A nanobody against a sigma factor domain from Micromonospora globispora

We begin at an aspartate, on a helix near the start of the target chain, where a nanobody loop offers its backbone for hydrogen bonding. The target is an RNA polymerase sigma factor 70 region 4 type 2 domain-containing protein from Micromonospora globispora. Every structure and binding effect here is computed, and none is measured.

The target sequence: MTYEEALDLLPVRYAQALHLRRLGCDEQAIAAELAVEPAAVGPMLQLAEAKLARLLAEPAEVAPSEGRGLQSPPEV

The starting nanobody: QVQLQESGGGLVQAGGSLRLSCAASGRTFSISGMGWFRQAPGKEREFVATIILSGGRTYYTDSVKGRFTISRDNAKNTVYLQMNSLKPDDTAVYYCAATLAFGRAAPREERVLYWGQGTQVTVSS

This is the structural model for those sequences.
């Protein structure tokens, strides 16, 4: 899956944080834009990066292989 | 922060046309899409149309396709919704929405970062 497709699957505030960092915003500027405490930005970005890396590594996982064997729907 | 200002709503007879405008101001570099949602009385707010600011790709909900056109003026950070062949079912409060959307599908409401205050569109029989 592409970077843009992965950003569209992230919770929007995580995607926003990553987008602002790519634009060169520091944590204070990101915090101001997101209306969060500056101390929260570092942990947010770490979690966002982990979620993003997971999505980029699994190009078909989000659309469970069409015809994937029956089991409980993914709960998460 | 981004502020959105809608204009152009009003009362129109069925078959008529209106053009809605939404001007974005503030840190507009922080958004990547703009569009419109609407909420009719007693219904949930629903997606109407969006334009991806990079490249200008557009998406429409099925019930407005062919009748509504979304467009933008990059020089003014403004998007427009041209609404033609209006029907009573189009009666709703129309909300401008600024989104973070990069993908190939219409954004869901959860992708909206900033909302306008809404403008009433009323289509009479």
């Amino acid at each position: 899956m592409t970077y843009e497709e992965a950003l569209d699957l992230l919770p929007v505030r995580y995607a926003q944080a990553l987008h602002l960092r790519r634009l060169g915003c520091d944590e204070q500027a990101i915090a101001a834009e997101l209306a969060v405490e500056p101390a929260a930005v570092g942990p947010m970005l770490q979690l966002a990066e982990a979620k993003l890396a997971r999505l980029l590594a699994e190009p078909a996982e989000v659309a469970p292989s069409e015809g994937r064997g029956l089991q409980s729907p993914p709960e998460v | 922060q981004v502020q959105l200002q809608e204009s152009g709503g009003g009362l129109v007879q069925a078959g008529g046309s209106l053009r809605l405008s939404c001007a974005a101001s503030g840190r507009t570099f922080s958004i990547s899409g703009m569009g419109w949602f609407r909420q009719a009385p007693g219904k949930e707010r629903e997606f109407v149309a969006t334009i991806i600011l990079s490249g200008g790709r557009t998406y429409y909900t099925d019930s407005v396709k062919g009748r509504f056109t979304i467009s933008r003026d990059n020089a003014k950070n403004t998007v427009y919704l041209q609404m033609n062949s209006l029907k009573p079912d189009d009666t709703a409060v129309y909300y401008c929405a600024a989104t973070l959307a990069f993908g190939r599908a219409a954004p869901r409401e959860e992708r909206v970062l900033y909302w306008g205050q809404g403008t009433q569109v009323t289509v009479s029989s």

Numbering runs sequentially along each chain, without an antibody scheme. Our aspartate is target Asp8, and it meets binder Phe102 and Gly103 in CDR3. That loop also covers the target from Glu4 to His19, while CDR1 reaches target Leu23 and Glu33. Every swap is in the binder, and we compare each variant with the parent, the best design so far.

1. For Leu113 to Gly, the model expects binding to fall. In the parent, this CDR3 leucine rests against target Gln16; the variant has no reliable pose. Glycine removes the side chain and frees the backbone, and either could unsettle the end of the loop.

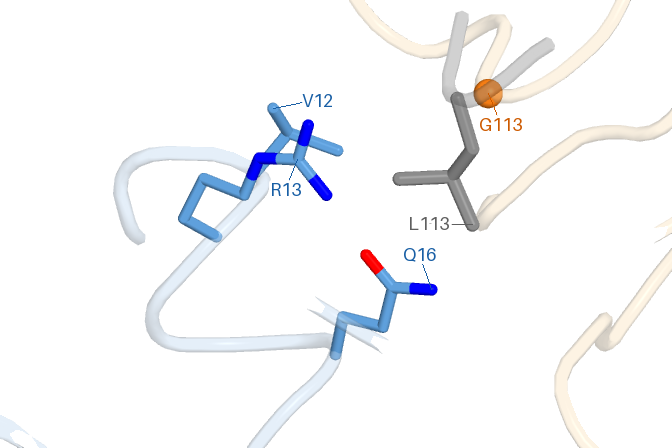
Leu113 to Gly near target Val12, Arg13 and Gln16, with the old side chain gray, the new one orange and target residues blue, as in all the close-ups. The close-ups each come from a single predicted structure, whose polar contacts are dashed; the description keeps to bonds found in a majority of the models.

2. Gly103 to Phe with Leu113 to Pro is predicted to weaken binding. We start with a backbone hydrogen bond from Gly103 to target Asp8 and the leucine against target Gln16, and end without a trustworthy pose. The ring might crowd the aspartate, or proline might distort the loop; we cannot separate them.

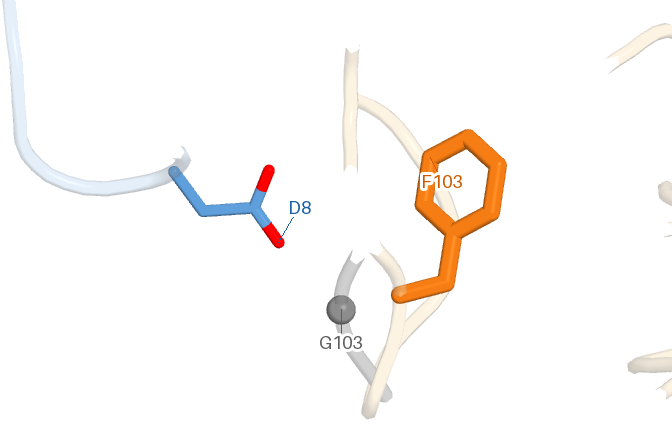
Gly103 to Phe beside target Asp8.

3. Gly103 to His with Arg111 to Leu makes the nanobody a worse predicted binder. The parent's Arg111, in CDR3, hydrogen bonds to the backbone of target Leu7 and Leu10 and lies against Asp8 and Val12. A leucine side chain cannot supply those bonds, though the histidine may share the blame. Again, no dependable pose emerges.

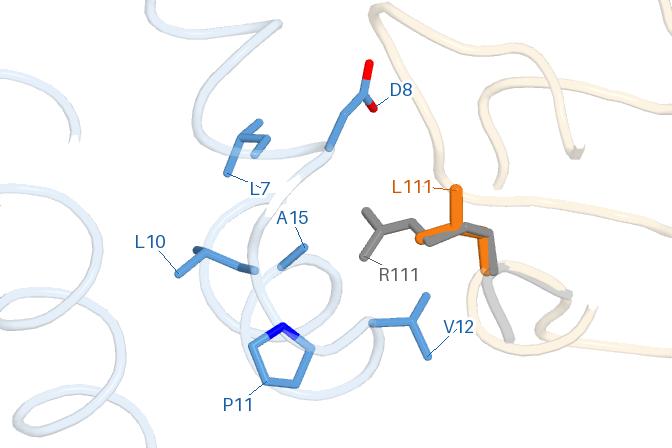
Arg111 to Leu, overlaid on the parent's pose, near target Leu7, Asp8, Leu10 and Val12.

4. With Ser30 to His and Gly103 to Ser, we expect binding to rise. In CDR1, Ser30 hydrogen bonds to target Glu33, whereas histidine only brushes His19, Leu20, Leu23 and Glu33. Ser103 keeps the backbone bond to target Asp8, adds a side-chain bond to it, and touches Glu4 and Glu5. Binder Arg111 also gains a bond to the Asp8 backbone. That richer network may help, but neither swap is isolated. We carry both into the new parent.

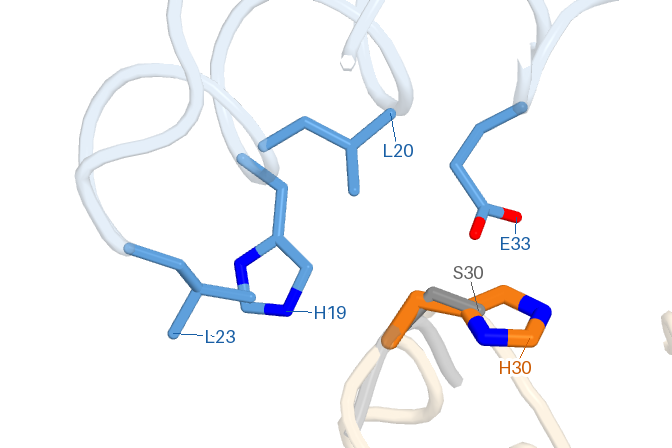
Ser30 to His among target His19, Leu20, Leu23 and Glu33.

5. Ser103 to Ala with Leu113 to Ile weakens predicted binding. Alanine keeps the backbone bond and the contact with target Glu4 and Glu5, but has no hydroxyl for Asp8. Position 113 only grazes the target before and after. Binder Arg111 loses its bond to the Asp8 backbone, while Arg104 and Tyr114 gain hydrogen bonds. The missing hydroxyl or the branched isoleucine could be responsible.

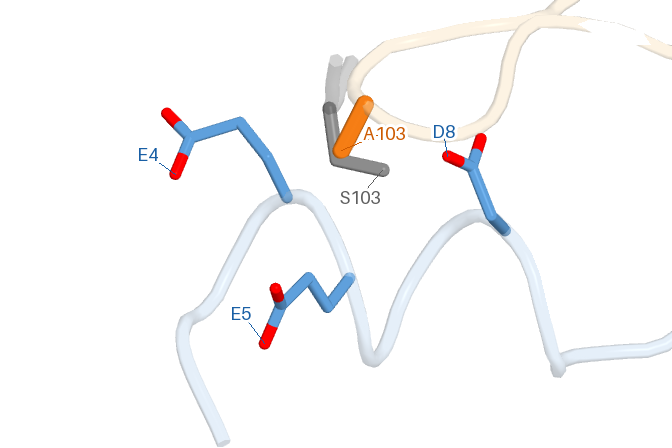
Ser103 to Ala beside target Glu4, Glu5 and Asp8.

6. Gly55 to Asp leaves the nanobody binding about as well, by prediction. Neither residue at this CDR2 position holds a contact with the target, so the added charge probably sits too far away to matter. We keep the parent.

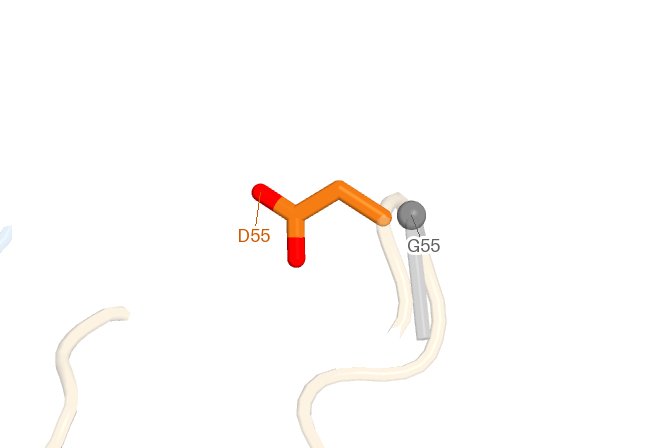
Gly55 to Asp, with no target residue close enough to draw.

7. For Glu110 to Tyr, the model expects binding to drop. This CDR3 glutamate merely skims target Val12, yet with tyrosine the complex cannot be placed confidently. So light a contact does not explain the result; perhaps the ring disturbs the loop next to Arg111.

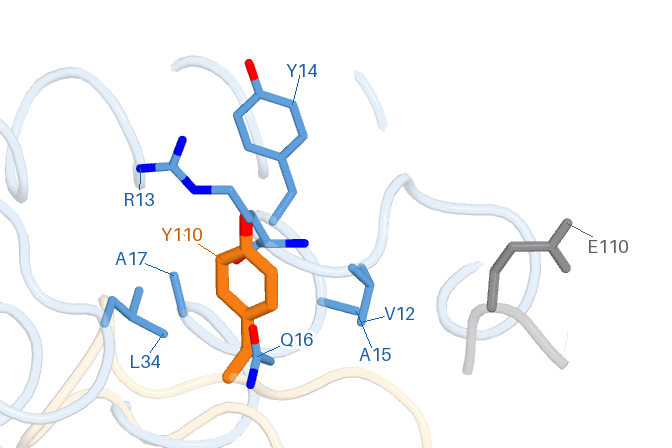
Glu110 to Tyr, overlaid on the parent's pose, near target Val12, Arg13 and Gln16.

8. Ser103 to Gly with Pro107 to Ser is predicted to improve binding. Back at glycine, position 103 keeps only its backbone bond to target Asp8, and position 107, also in CDR3, has no lasting target contact either way. The changes lie elsewhere: binder Phe102 and Ala105 settle against Asp8, Tyr114 bonds to target Glu33, and Arg111 gives up its bond to the Asp8 backbone. A more flexible loop may seat better, though we cannot credit either swap alone. This becomes the parent, with His30, Gly103 and Ser107.

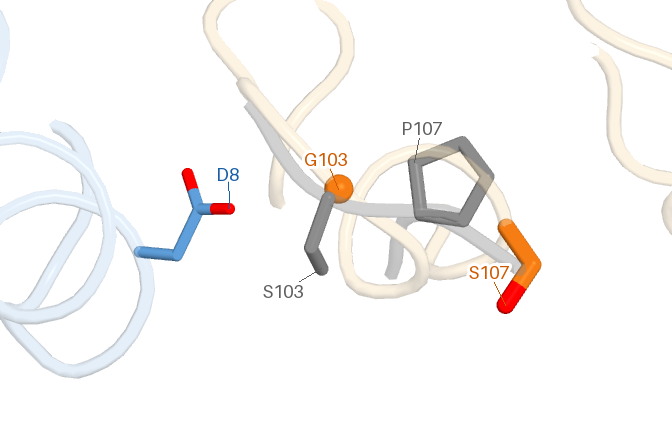
Ser103 to Gly and Pro107 to Ser, with target Asp8 and the old binder overlaid on the new pose.

9. Ile52 to Leu makes the nanobody bind much the same in the model. Both CDR2 side chains stay clear of the target. Binder Gln1 gains a backbone bond to target Glu33, and Arg111 loses a salt bridge it has with Asp8 in the parent, so that bridge can apparently go at little net cost. The parent stays.

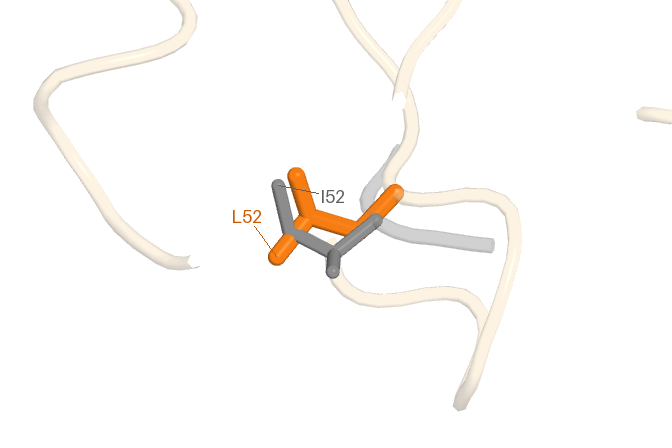
Ile52 to Leu, with no target residue in range.

10. With Leu100 to Glu and Phe102 to Ser, we expect binding to fall sharply. In the parent's CDR3, Leu100 lies on target Ala15, Gln16 and His19, and Phe102 covers Glu4, Leu7, Asp8 and His19. The variant has no credible pose. We have exchanged two hydrophobic side chains for polar ones and brought negative charge to an acidic target, which plausibly dismantles the core of the interface.

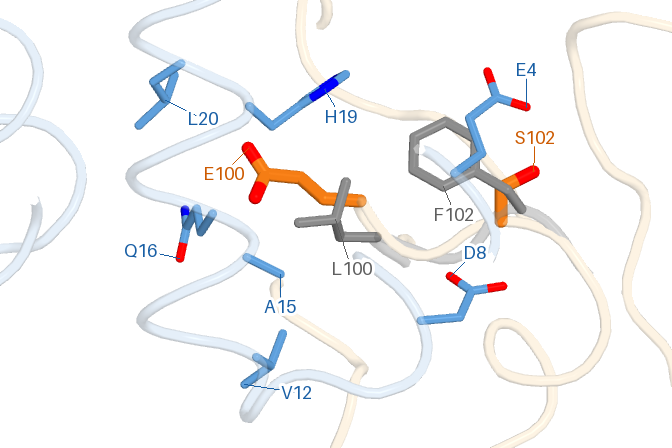
Leu100 to Glu and Phe102 to Ser, overlaid on the parent's pose, near target Glu4, Asp8, Gln16 and His19.

11. Ala101 to Leu greatly weakens predicted binding. Either residue makes only glancing contact with target Asp8. Its neighbours shift: binder Leu100 picks up target Val12, and Phe102 stops packing against Asp8. These modest changes hardly account for so large a loss, though extra bulk between the two may strain the loop.

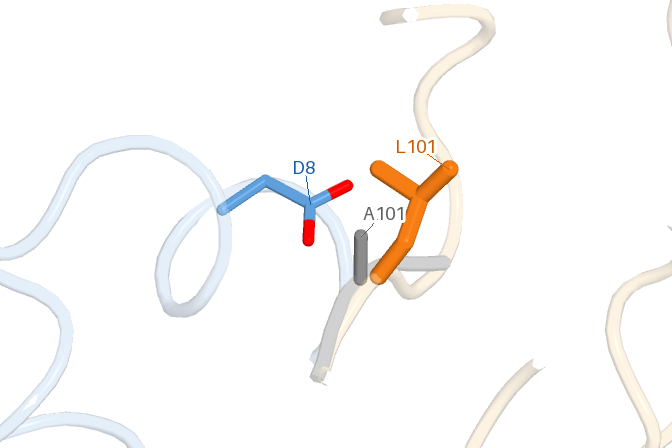
Ala101 to Leu beside target Asp8.

12. Phe102 to Gly makes the nanobody bind worse, by prediction. The backbone bond to target Asp8 survives, but the ring's packing on Glu4, Leu7, Asp8 and His19 is gone. Binder Gly103 and Arg111 also lose their respective backbone bond and salt bridge to Asp8. New contacts from binder Gln1 and His30 do not compensate. Since this swap stands alone, we can infer that the ring helps seat the loop.

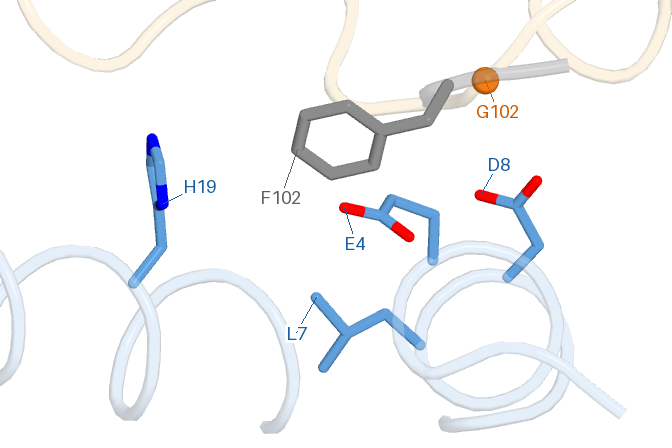
Phe102 to Gly against target Glu4, Leu7, Asp8 and His19.

13. For Phe102 to His with Tyr114 to Gly, the model expects binding to fall steeply. Histidine retains most of the ring's contacts and adds a hydrogen bond to target Asp8, but misses His19. Glycine at the end of CDR3 gives up the tyrosine's bond to target Glu33, and binder Phe29 leaves target Cys25. Both ends of the site are altered, so we cannot divide the loss.

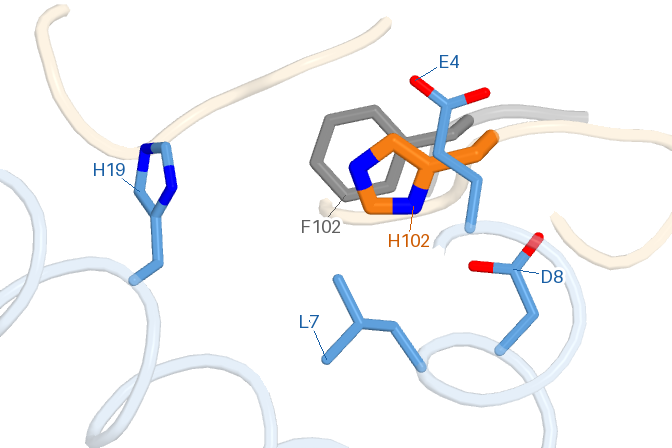
Phe102 to His against target Glu4, Leu7, Asp8 and His19.

14. Gly103 to Asn with Arg111 to Ser is predicted to weaken binding severely. No convincing pose remains. Serine is presumably too short to replace the arginine's bonds to the backbone of target Leu7 and Leu10, and it has no charge for Asp8. Asparagine also adds bulk where glycine bonds to that aspartate.

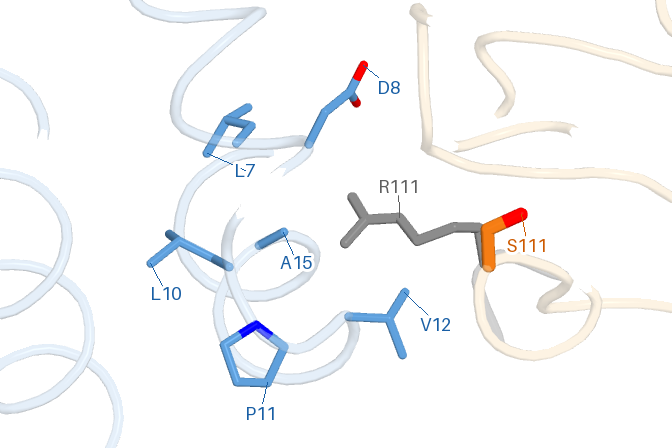
Arg111 to Ser, overlaid on the parent's pose, near target Leu7, Asp8, Leu10 and Val12.

15. Leu100 to His with Leu113 to Phe makes the nanobody a far worse predicted binder. His100 keeps target Gln16 and His19 but loses Ala15, while Phe113 reaches beyond Gln16 to target Leu34. Binder Ser32 and Arg111 gain hydrogen bonds, yet Arg111 loses its bond to target Leu7, and both it and Phe102 stop packing on Asp8. One or both rings may push the loop out of place.

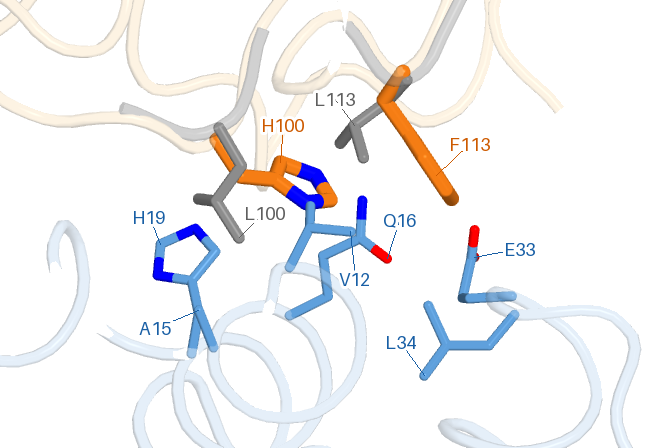
Leu100 to His and Leu113 to Phe near target Ala15, Gln16, His19 and Leu34.

16. For Gly103 to Asn alone, we expect binding to fall. Asparagine keeps the backbone bond to target Asp8 and adds packing and a side-chain bond, while binder Arg111 loses its salt bridge there. Extra contacts evidently need not help, and the loop may simply prefer glycine's backbone freedom. The loss is smaller than in variant 14, which suggests that removing Arg111 does damage of its own.

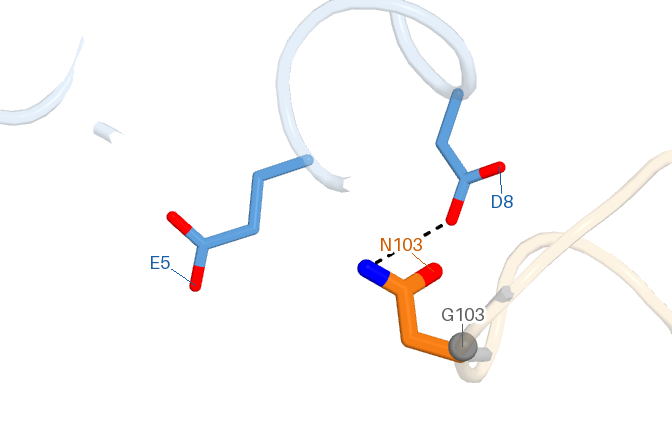
Gly103 to Asn beside target Glu5 and Asp8.

17. His30 to Tyr improves predicted binding. Histidine lies against target Leu20 and Glu33 and hydrogen bonds to the glutamate. Tyrosine drops that bond but extends the packing to target Cys25. Binder Phe29 leaves Cys25 and gains a backbone bond to target His19, while Arg27 loses its salt bridge with Glu33. The larger ring seems to cover this partly hydrophobic patch well enough to outweigh the lost polar contacts. We keep it.

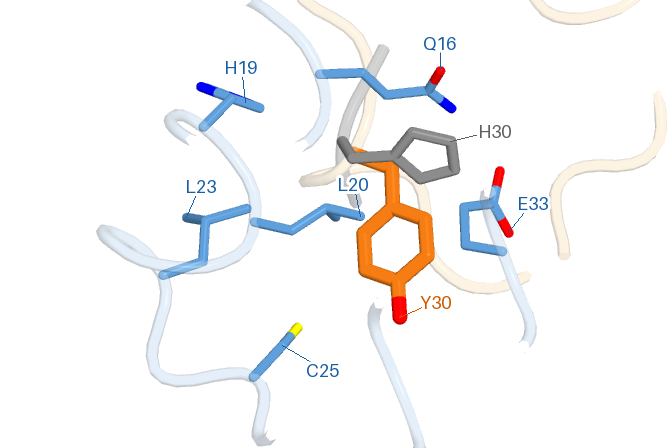
His30 to Tyr among target His19, Leu20, Cys25 and Glu33.

That variant is our best overall. It differs from the start by Ser30 to Tyr and Pro107 to Ser, and is predicted to bind far better, with moderate confidence in the modelled interface.

The final nanobody: QVQLQESGGGLVQAGGSLRLSCAASGRTFYISGMGWFRQAPGKEREFVATIILSGGRTYYTDSVKGRFTISRDNAKNTVYLQMNSLKPDDTAVYYCAATLAFGRAASREERVLYWGQGTQVTVSS

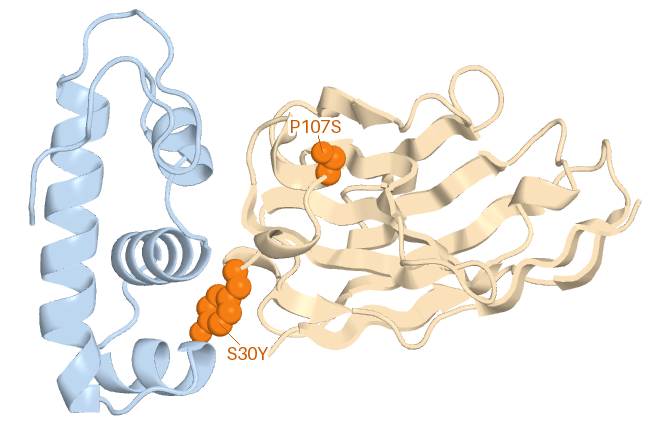
The final complex, with the target pale blue, the binder pale orange and the side chains that differ from the start as orange spheres.

So what does this target want? Around its Asp8, the predictions favor backbone hydrogen bonds from binder positions 102 and 103, with phenylalanine at 102 and a small residue, glycine in our best design, at 103. They favor arginine at 111, long enough to reach the backbone of target Leu7 and Leu10, and leucines at 100 and 113 along the helix bearing target Gln16. At the other end, they favor tyrosine at 30 over target Leu20 and Cys25, with Phe29 on target Leu23 and Tyr114 bonded to target Glu33. The support for Leu100, Tyr114 and Ser107 comes only from paired swaps, and the two CDR2 swaps make little difference.

The predictions argue against adding bulk at binder positions 101, 103 or 110, and against stripping the side chains from 102, 111 or 113. Be wary, too, of judging a swap by an added hydrogen bond: here, how the whole loop sits appears to matter more.